The target was the double-stranded RNA-binding domain of ribonuclease 3 from Leptospira borgpetersenii serovar Hardjo-bovis, and the binder was a 124-residue nanobody. Nothing was tested at the bench: all structures and effects on binding were computed.

Target sequence: DYKTQLQEYSQKHFKTLPVYRMKGESGPDHSKMFQVSVRIRDQWEASGYGASKKIAEQNAAKELYIRIRR

Starting design: QVQLVESGGGLVQAGGSLTLSCVASGRTFDIAAMGWFRQAPGKEREFVAAIILVNGYTNYADSVKGRFTISRDDAKNTVYLQMNSLKPEETAVYYCAAILDLGRRTDPSKVDYWGQGTQVTVSS

Predicted starting complex, target first:
């Protein structure tokens, strides 16, 4: 998955682990949207969104992995 | 970096309508919400309306509910504020705001980017 791929890339190329942070939530209780950010070395950062914190984390990892590979 | 450019302000008679636009440019992918604040002379900047870009959820200050509508276009880089039944006390500079964190979208101290503002003057 993208969290694992990002972790392996970050350790290999930056010698550090990605850091995930909850950035907020919004919407009604039955339809919550969560925002999570992921950051590497204070230089690379992206957000992901999802119906759960776990989904938002995977989407954040995906977005950052795509961004740093460009 | 994100740049916000407002337009659509001007002079309107009480009871009239006005539509404000805000175009975002730059690194807009990271924006979680966009919205509008306003500041009348001698007063604090106050929340008017916001929209969450990923799902379209909106919220409004109580004073404008039912009269103002925030919306966005298909490209998600422009938001609009439709203001109907305008009152003289709504005379203010209206600022577009972009917020990166969902948690505090109505707090002006948590706004990440501001536009330069557009004047709305409502005459009696």
């Amino acid at each position: 998955d993208y969290k694992t791929q990002l972790q392996e890339y970050s350790q290999k190329h930056f010698k550090t682990l990605p850091v995930y942070r909850m950035k907020g939530e919004s919407g009604p209780d039955h339809s919550k949207m969560f925002q999570v950010s992921v950051r590497i070395r204070d230089q690379w950062e992206a957000s992901g969104y999802g119906a759960s914190k776990k989904i938002a984390e995977q989407n954040a990892a995906k977005e950052l992995y795509i961004r740093i590979r460009r | 970096q994100v740049q916000l450019v407002e337009s659509g302000g001007g002079l309107v008679q009480a009871g009239g309508s006005l539509t404000l636009s805000c175009v975002a440019s730059g690194r807009t992918f990271d924006i979680a919400a966009m919205g509008w604040f306003r500041q009348a002379p001698g007063k604090e900047r106050e929340f008017v309306a916001a929209i969450i870009l990923v799902n379209g959820y909106t919220n409004y200050a109580d004073s404008v509910k039912g009269r103002f509508t925030i919306s966005r276009d298909d490209a998600k880089n422009t938001v609009y504020l439709q203001m109907n039944s305008l009152k003289p006390e709504e005379t203010a500079v209206y600022y577009c705001a972009a917020i990166l964190d969902l948690g505090r979208r109505t707090d002006p101290s948590k706004v990440d980017y501001w536009g330069q503002g557009t004047q709305v003057t409502v005459s009696s």

The starting design, the first parent sequence, had no reliable placement on the target. Numbering is sequential along each chain, not by an antibody scheme, and all substitutions were in the binder.

## Trial 1

Tyr57Gln in CDR2 and Leu102Gln in CDR3 replaced two large side chains, neither with known contacts, by polar amides. The change decreased predicted affinity. The variant also lacked a dependable pose, so contacts offered no explanation.

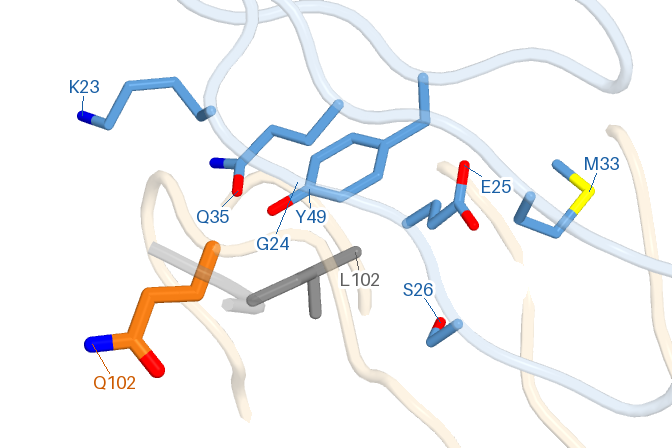
Leu102Gln near target Lys23, Met33 and Gln35, with the old side chain gray, the new one orange and target residues blue. Here and below, any dashes link polar atoms that lie close in one sampled model; the discussion ignores those that don't recur across predictions.

## Trial 2

Phe29Trp in CDR1 and Val54Leu in CDR2 enlarged two hydrophobic residues with no assigned partners. Relative to the parent sequence, computed affinity was lowered, and the placement stayed uncertain.

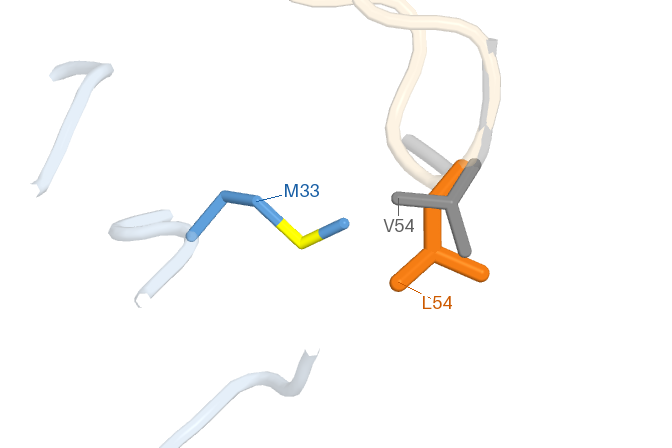
Val54Leu near target Met33, with the old binder overlaid on the new pose.

## Trial 3

Arg27Gly removed a positive charge from CDR1, and Gly103Glu added a negative one to CDR3; neither site had defined contacts. The variant showed essentially no predicted gain or loss, remained unplaced and was set aside.

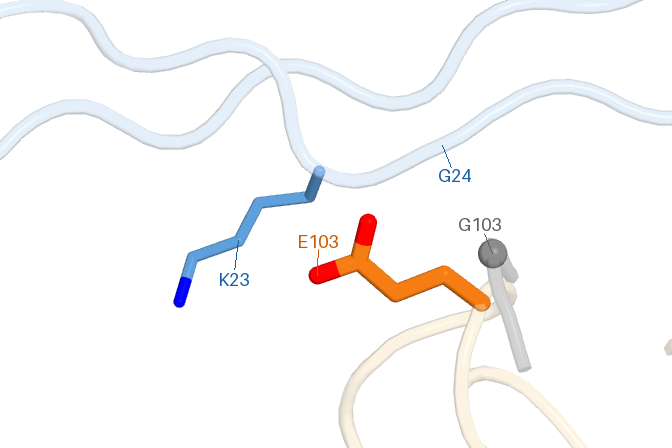
Gly103Glu near target Lys23 and Gly24.

## Trial 4

Asp30Tyr exchanged a CDR1 acid for an aromatic ring, and Leu102Ala shortened a CDR3 side chain, both without established partners. As a result, modelled affinity was lost, with no trustworthy interface to show why.

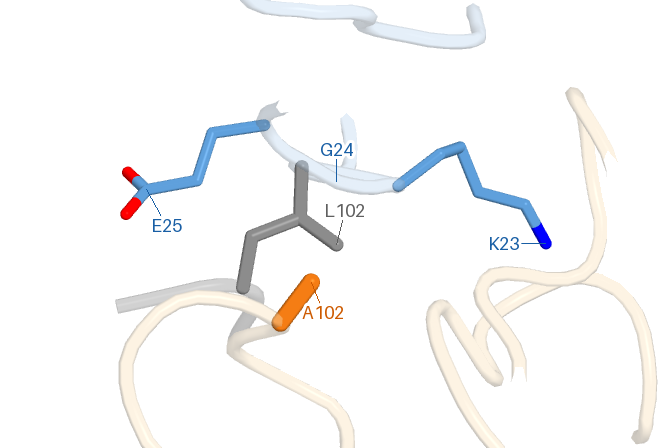
Leu102Ala near target Lys23, Gly24 and Glu25, with the old binder overlaid on the new pose.

## Trial 5

Tyr57Phe removed a hydroxyl, and Arg105Lys kept a positive charge in CDR3; the old contacts were unknown. This conservative pair barely altered predicted affinity, settled no pose and was not kept.

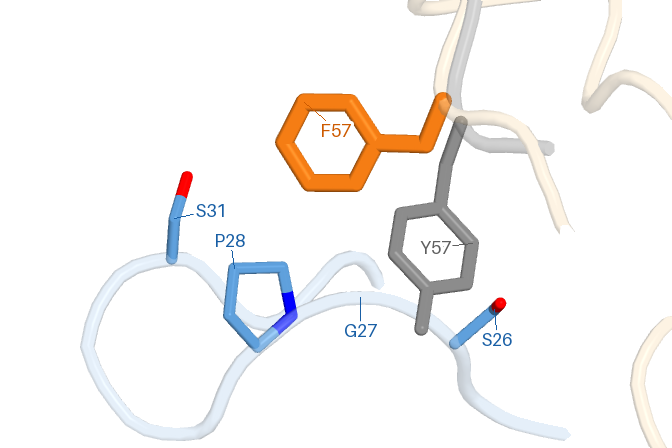
Tyr57Phe near target Ser26, Gly27 and Pro28.

## Trial 6

Asp30Ser and Asp101Asn neutralized acids in CDR1 and CDR3 whose surroundings were unresolved. Computed affinity was lowered relative to the parent sequence. Without a credible pose, the cause stayed open.

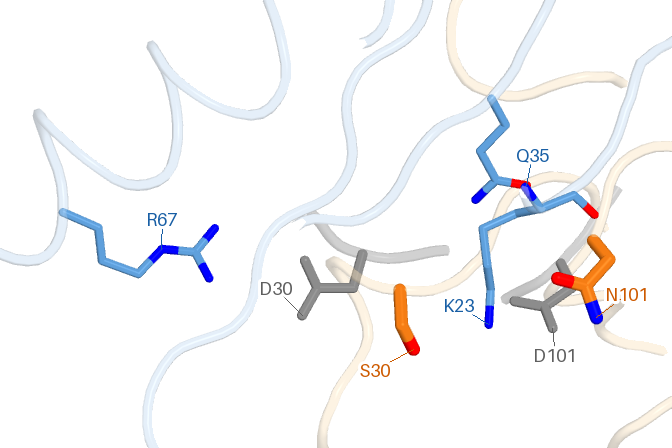
Asp30Ser and Asp101Asn with target Lys23, Gln35 and Arg67.

## Trial 7

Ile52Leu shifted a side-chain branch in CDR2, and Leu102Glu introduced a charge in CDR3, again at sites without known contacts. The variant was predicted to bind worse and was dropped, its position still undetermined.

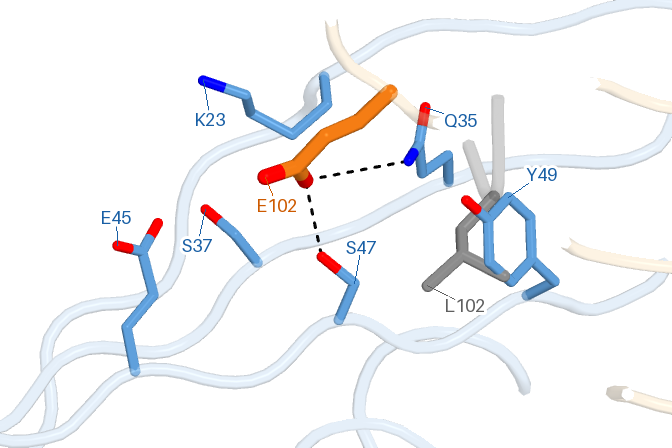
Leu102Glu near target Gln35, Glu45 and Tyr49, with the old binder overlaid on the new pose.

## Trial 8

Asp101Asn and Gly103Ser put neutral polar groups at two CDR3 sites with no assigned partners. Modelled affinity was neither appreciably gained nor lost. No pose emerged, and the starting design remained the parent sequence.

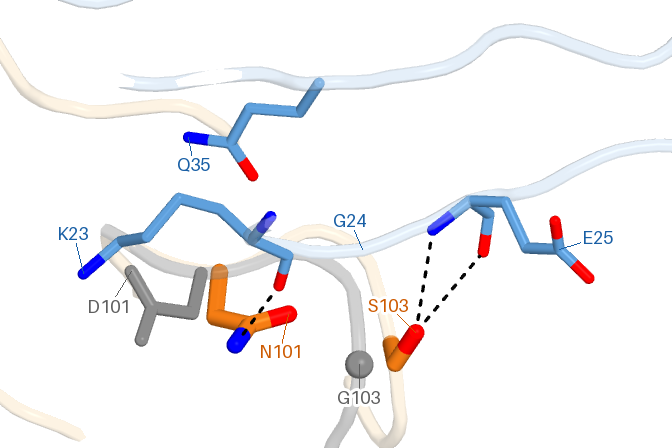
Asp101Asn and Gly103Ser near target Lys23, Gly24, Glu25 and Gln35.

## Trial 9

Leu100Arg and Leu102Ile replaced two CDR3 leucines whose contacts were unknown. The change greatly increased predicted affinity, and the variant became the parent sequence.

CDR3 now lay against the target's strands. Arg100 formed a salt bridge with target Glu45, Ile102 packed against target Gly24, Glu25 and Gln35, and both made backbone hydrogen bonds to Gln35. Isoleucine branches close to the backbone and favors extended conformations, which may have suited this surface, although the two substitutions were not tested separately.

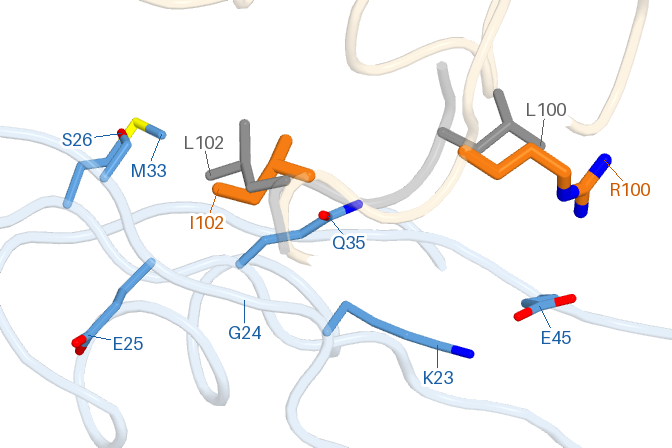
Leu100Arg and Leu102Ile with target Gly24, Glu25, Gln35 and Glu45.

## Trial 10

Val54Ile was paired with Asp101Asn. Val54 had rested on target Met33 and Tyr49, while Asp101 had a salt bridge with target Lys23. Relative to the parent sequence, computed affinity was lowered.

Ile54 kept both partners. Asn101 still touched Lys23 but could not form the salt bridge, and binder Gly103 lost its backbone hydrogen bond with that lysine. Giving up two polar links without replacements was a plausible cause.

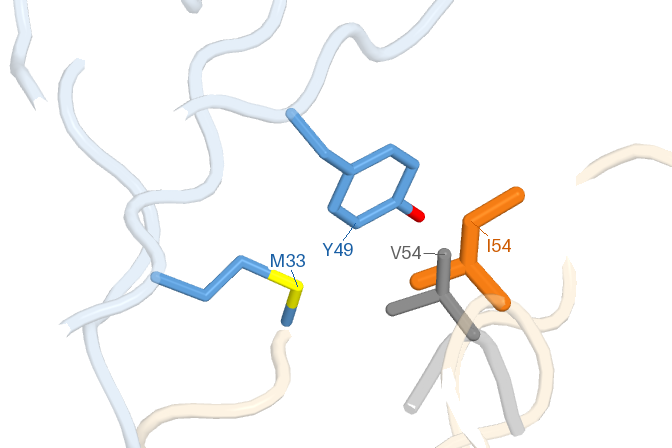
Val54Ile beside target Met33 and Tyr49.

## Trial 11

Asn55Ile and Tyr57Lys altered CDR2, where Asn55 had touched target Met33 and Tyr57 had lain against target Gly27. The variant was predicted to bind far worse and was dropped. It had no reliable pose. Isoleucine may have distorted the loop, or lysine may have poorly replaced a flat ring.

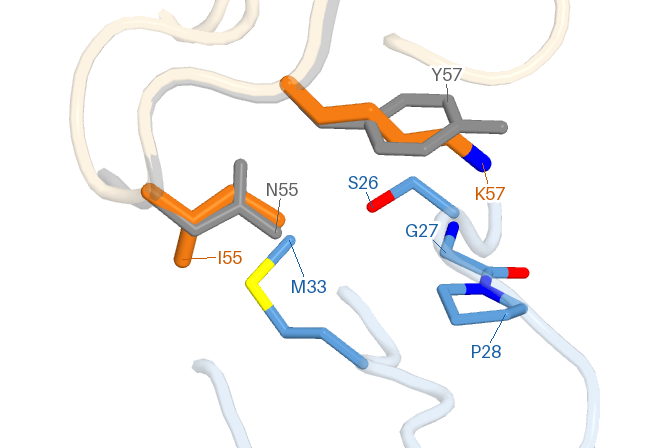
Asn55Ile and Tyr57Lys near target Gly27 and Met33, with the variant overlaid on the earlier pose.

## Trial 12

Tyr57Gln and Ile102Arg replaced the ring on target Gly27 and the side chain on target Gly24, Glu25 and Gln35. As a result, much modelled affinity was lost, along with any dependable placement. A long, charged arginine probably fitted poorly where isoleucine had packed, though Gln57 may have contributed.

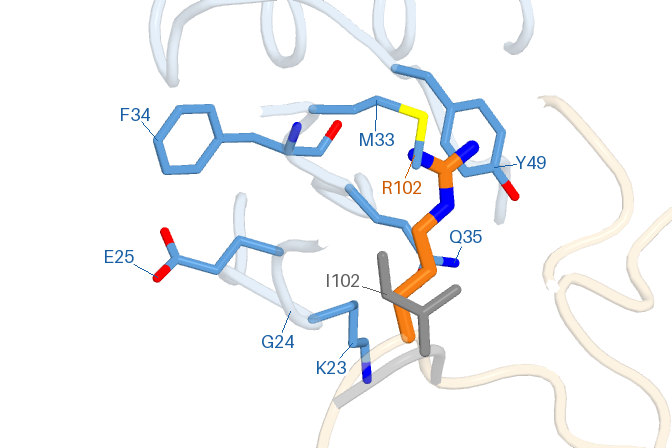
Ile102Arg near target Gly24, Glu25 and Gln35, with the variant overlaid on the earlier pose.

## Trial 13

Asp101Pro and Ile102Lys replaced the acid paired with target Lys23 and the same packed isoleucine. The change sharply decreased predicted affinity and left the pose unresolved. Proline restricts the backbone, and lysine brings charge to a packing site; either could have unseated CDR3.

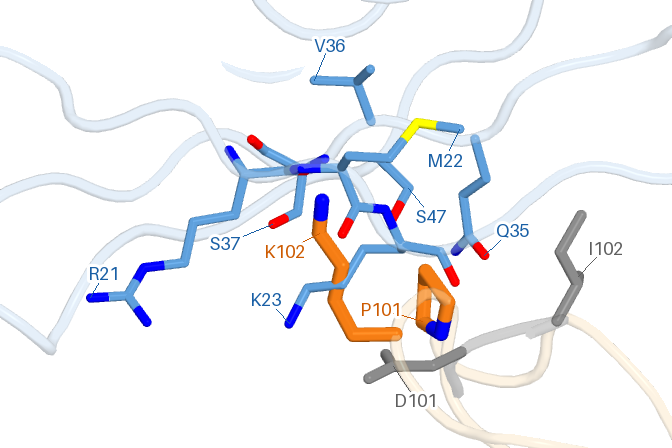
Asp101Pro and Ile102Lys near target Lys23 and Gln35, with the variant overlaid on the earlier pose.

## Trial 14

Asp101Ser and Gly103Ser changed two residues that held target Lys23, by a salt bridge and a backbone hydrogen bond respectively. Computed affinity was raised, and this became the parent sequence.

Ser101 hydrogen-bonded to the backbone of target Lys23, and Ser103 to that of target Glu25, while Ile102 also reached target Ser26. There were costs: binder Asp30 lost a salt bridge with Arg67 on the target's helix and approached target Glu45, Arg100 neared the like-charged Lys23, and Tyr57 left target Gly27. Short hydroxyl side chains gripping the strand's backbone apparently outweighed these.

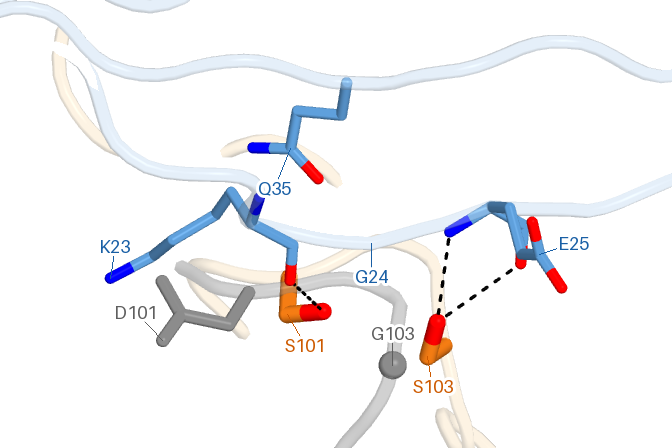
Asp101Ser and Gly103Ser with target Lys23, Gly24, Glu25 and Gln35.

## Trial 15

Phe29Glu replaced a ring resting on target Arg67, and Ile99Leu changed a CDR3 residue with no persistent target contact. The variant was predicted to bind better and was kept as the parent sequence.

Glu29 still packed against Arg67, and Leu99 gained no partner. An acid may have suited the positive arginine, but no salt bridge appeared, so contacts did not clearly explain the gain.

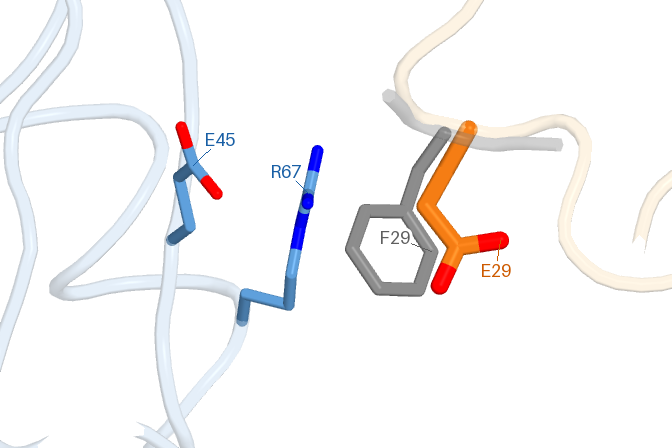
Phe29Glu near target Glu45 and Arg67.

## Trial 16

Arg100Leu and Arg105Val removed two CDR3 charges. Arg100 had a backbone hydrogen bond to target Gln35 but sat near target Lys23, and Arg105 hydrogen-bonded to target Ser26. As a result of the pair, modelled affinity was gained, and both were carried forward.

Leu100, the starting residue, kept the backbone bond, while Val105 had no lasting contact. Ile102 added target Tyr49, and Asp30 moved clear of target Glu45, although binder Ile52 left target Met33 and binder Arg27 approached target Arg67. Relief of repulsion at Lys23 and Glu45 probably helped.

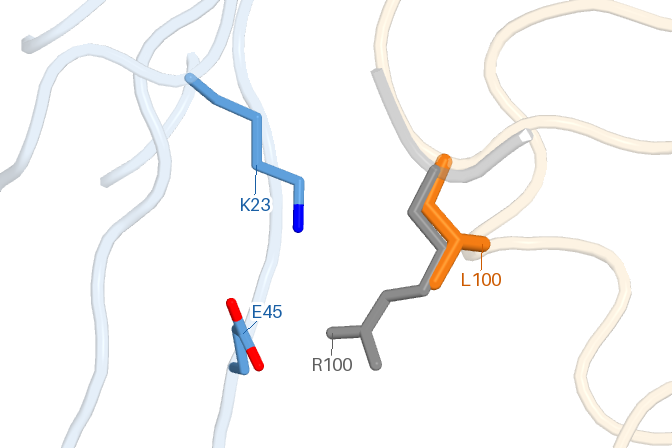
Arg100Leu near target Lys23 and Glu45.

## What the predictions favor

The trial 16 variant was the best overall, with a confidently modelled interface and far better predicted binding than the start. It carried Phe29Glu, Ile99Leu, Asp101Ser, Leu102Ile, Gly103Ser and Arg105Val.

Final design: QVQLVESGGGLVQAGGSLTLSCVASGRTEDIAAMGWFRQAPGKEREFVAAIILVNGYTNYADSVKGRFTISRDDAKNTVYLQMNSLKPEETAVYYCAALLSISRVTDPSKVDYWGQGTQVTVSS

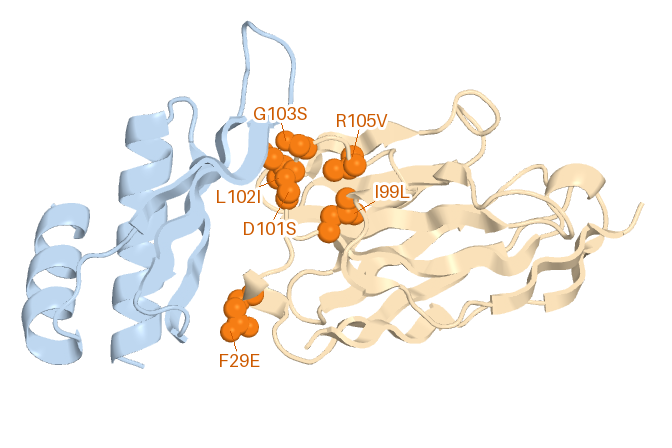
The final complex, with the target pale blue, the binder pale orange and side chains differing from the start as orange spheres.

The predictions favored an uncharged stretch at binder positions 100 to 103 lying along the target's strands. At its center, hydrophobic Ile102 packed against target Gly24, Glu25, Ser26, Met33, Gln35 and Tyr49. Small serines at 101 and 103 bonded to the backbone of target Lys23 and Glu25, while Leu100 and Ile102 made backbone hydrogen bonds to target Gln35.

In support, compact Val54 and Asn55 covered target Tyr49 and Met33 respectively. Acids suited target Arg67, with Glu29 packed against it and Asp30 again forming a salt bridge.

The predictions argued against charge at 102, proline at 101, positive charge crowding target Lys23, and combining Ile55 with Lys57. Because every trial changed two residues, these single-position preferences remained inferences.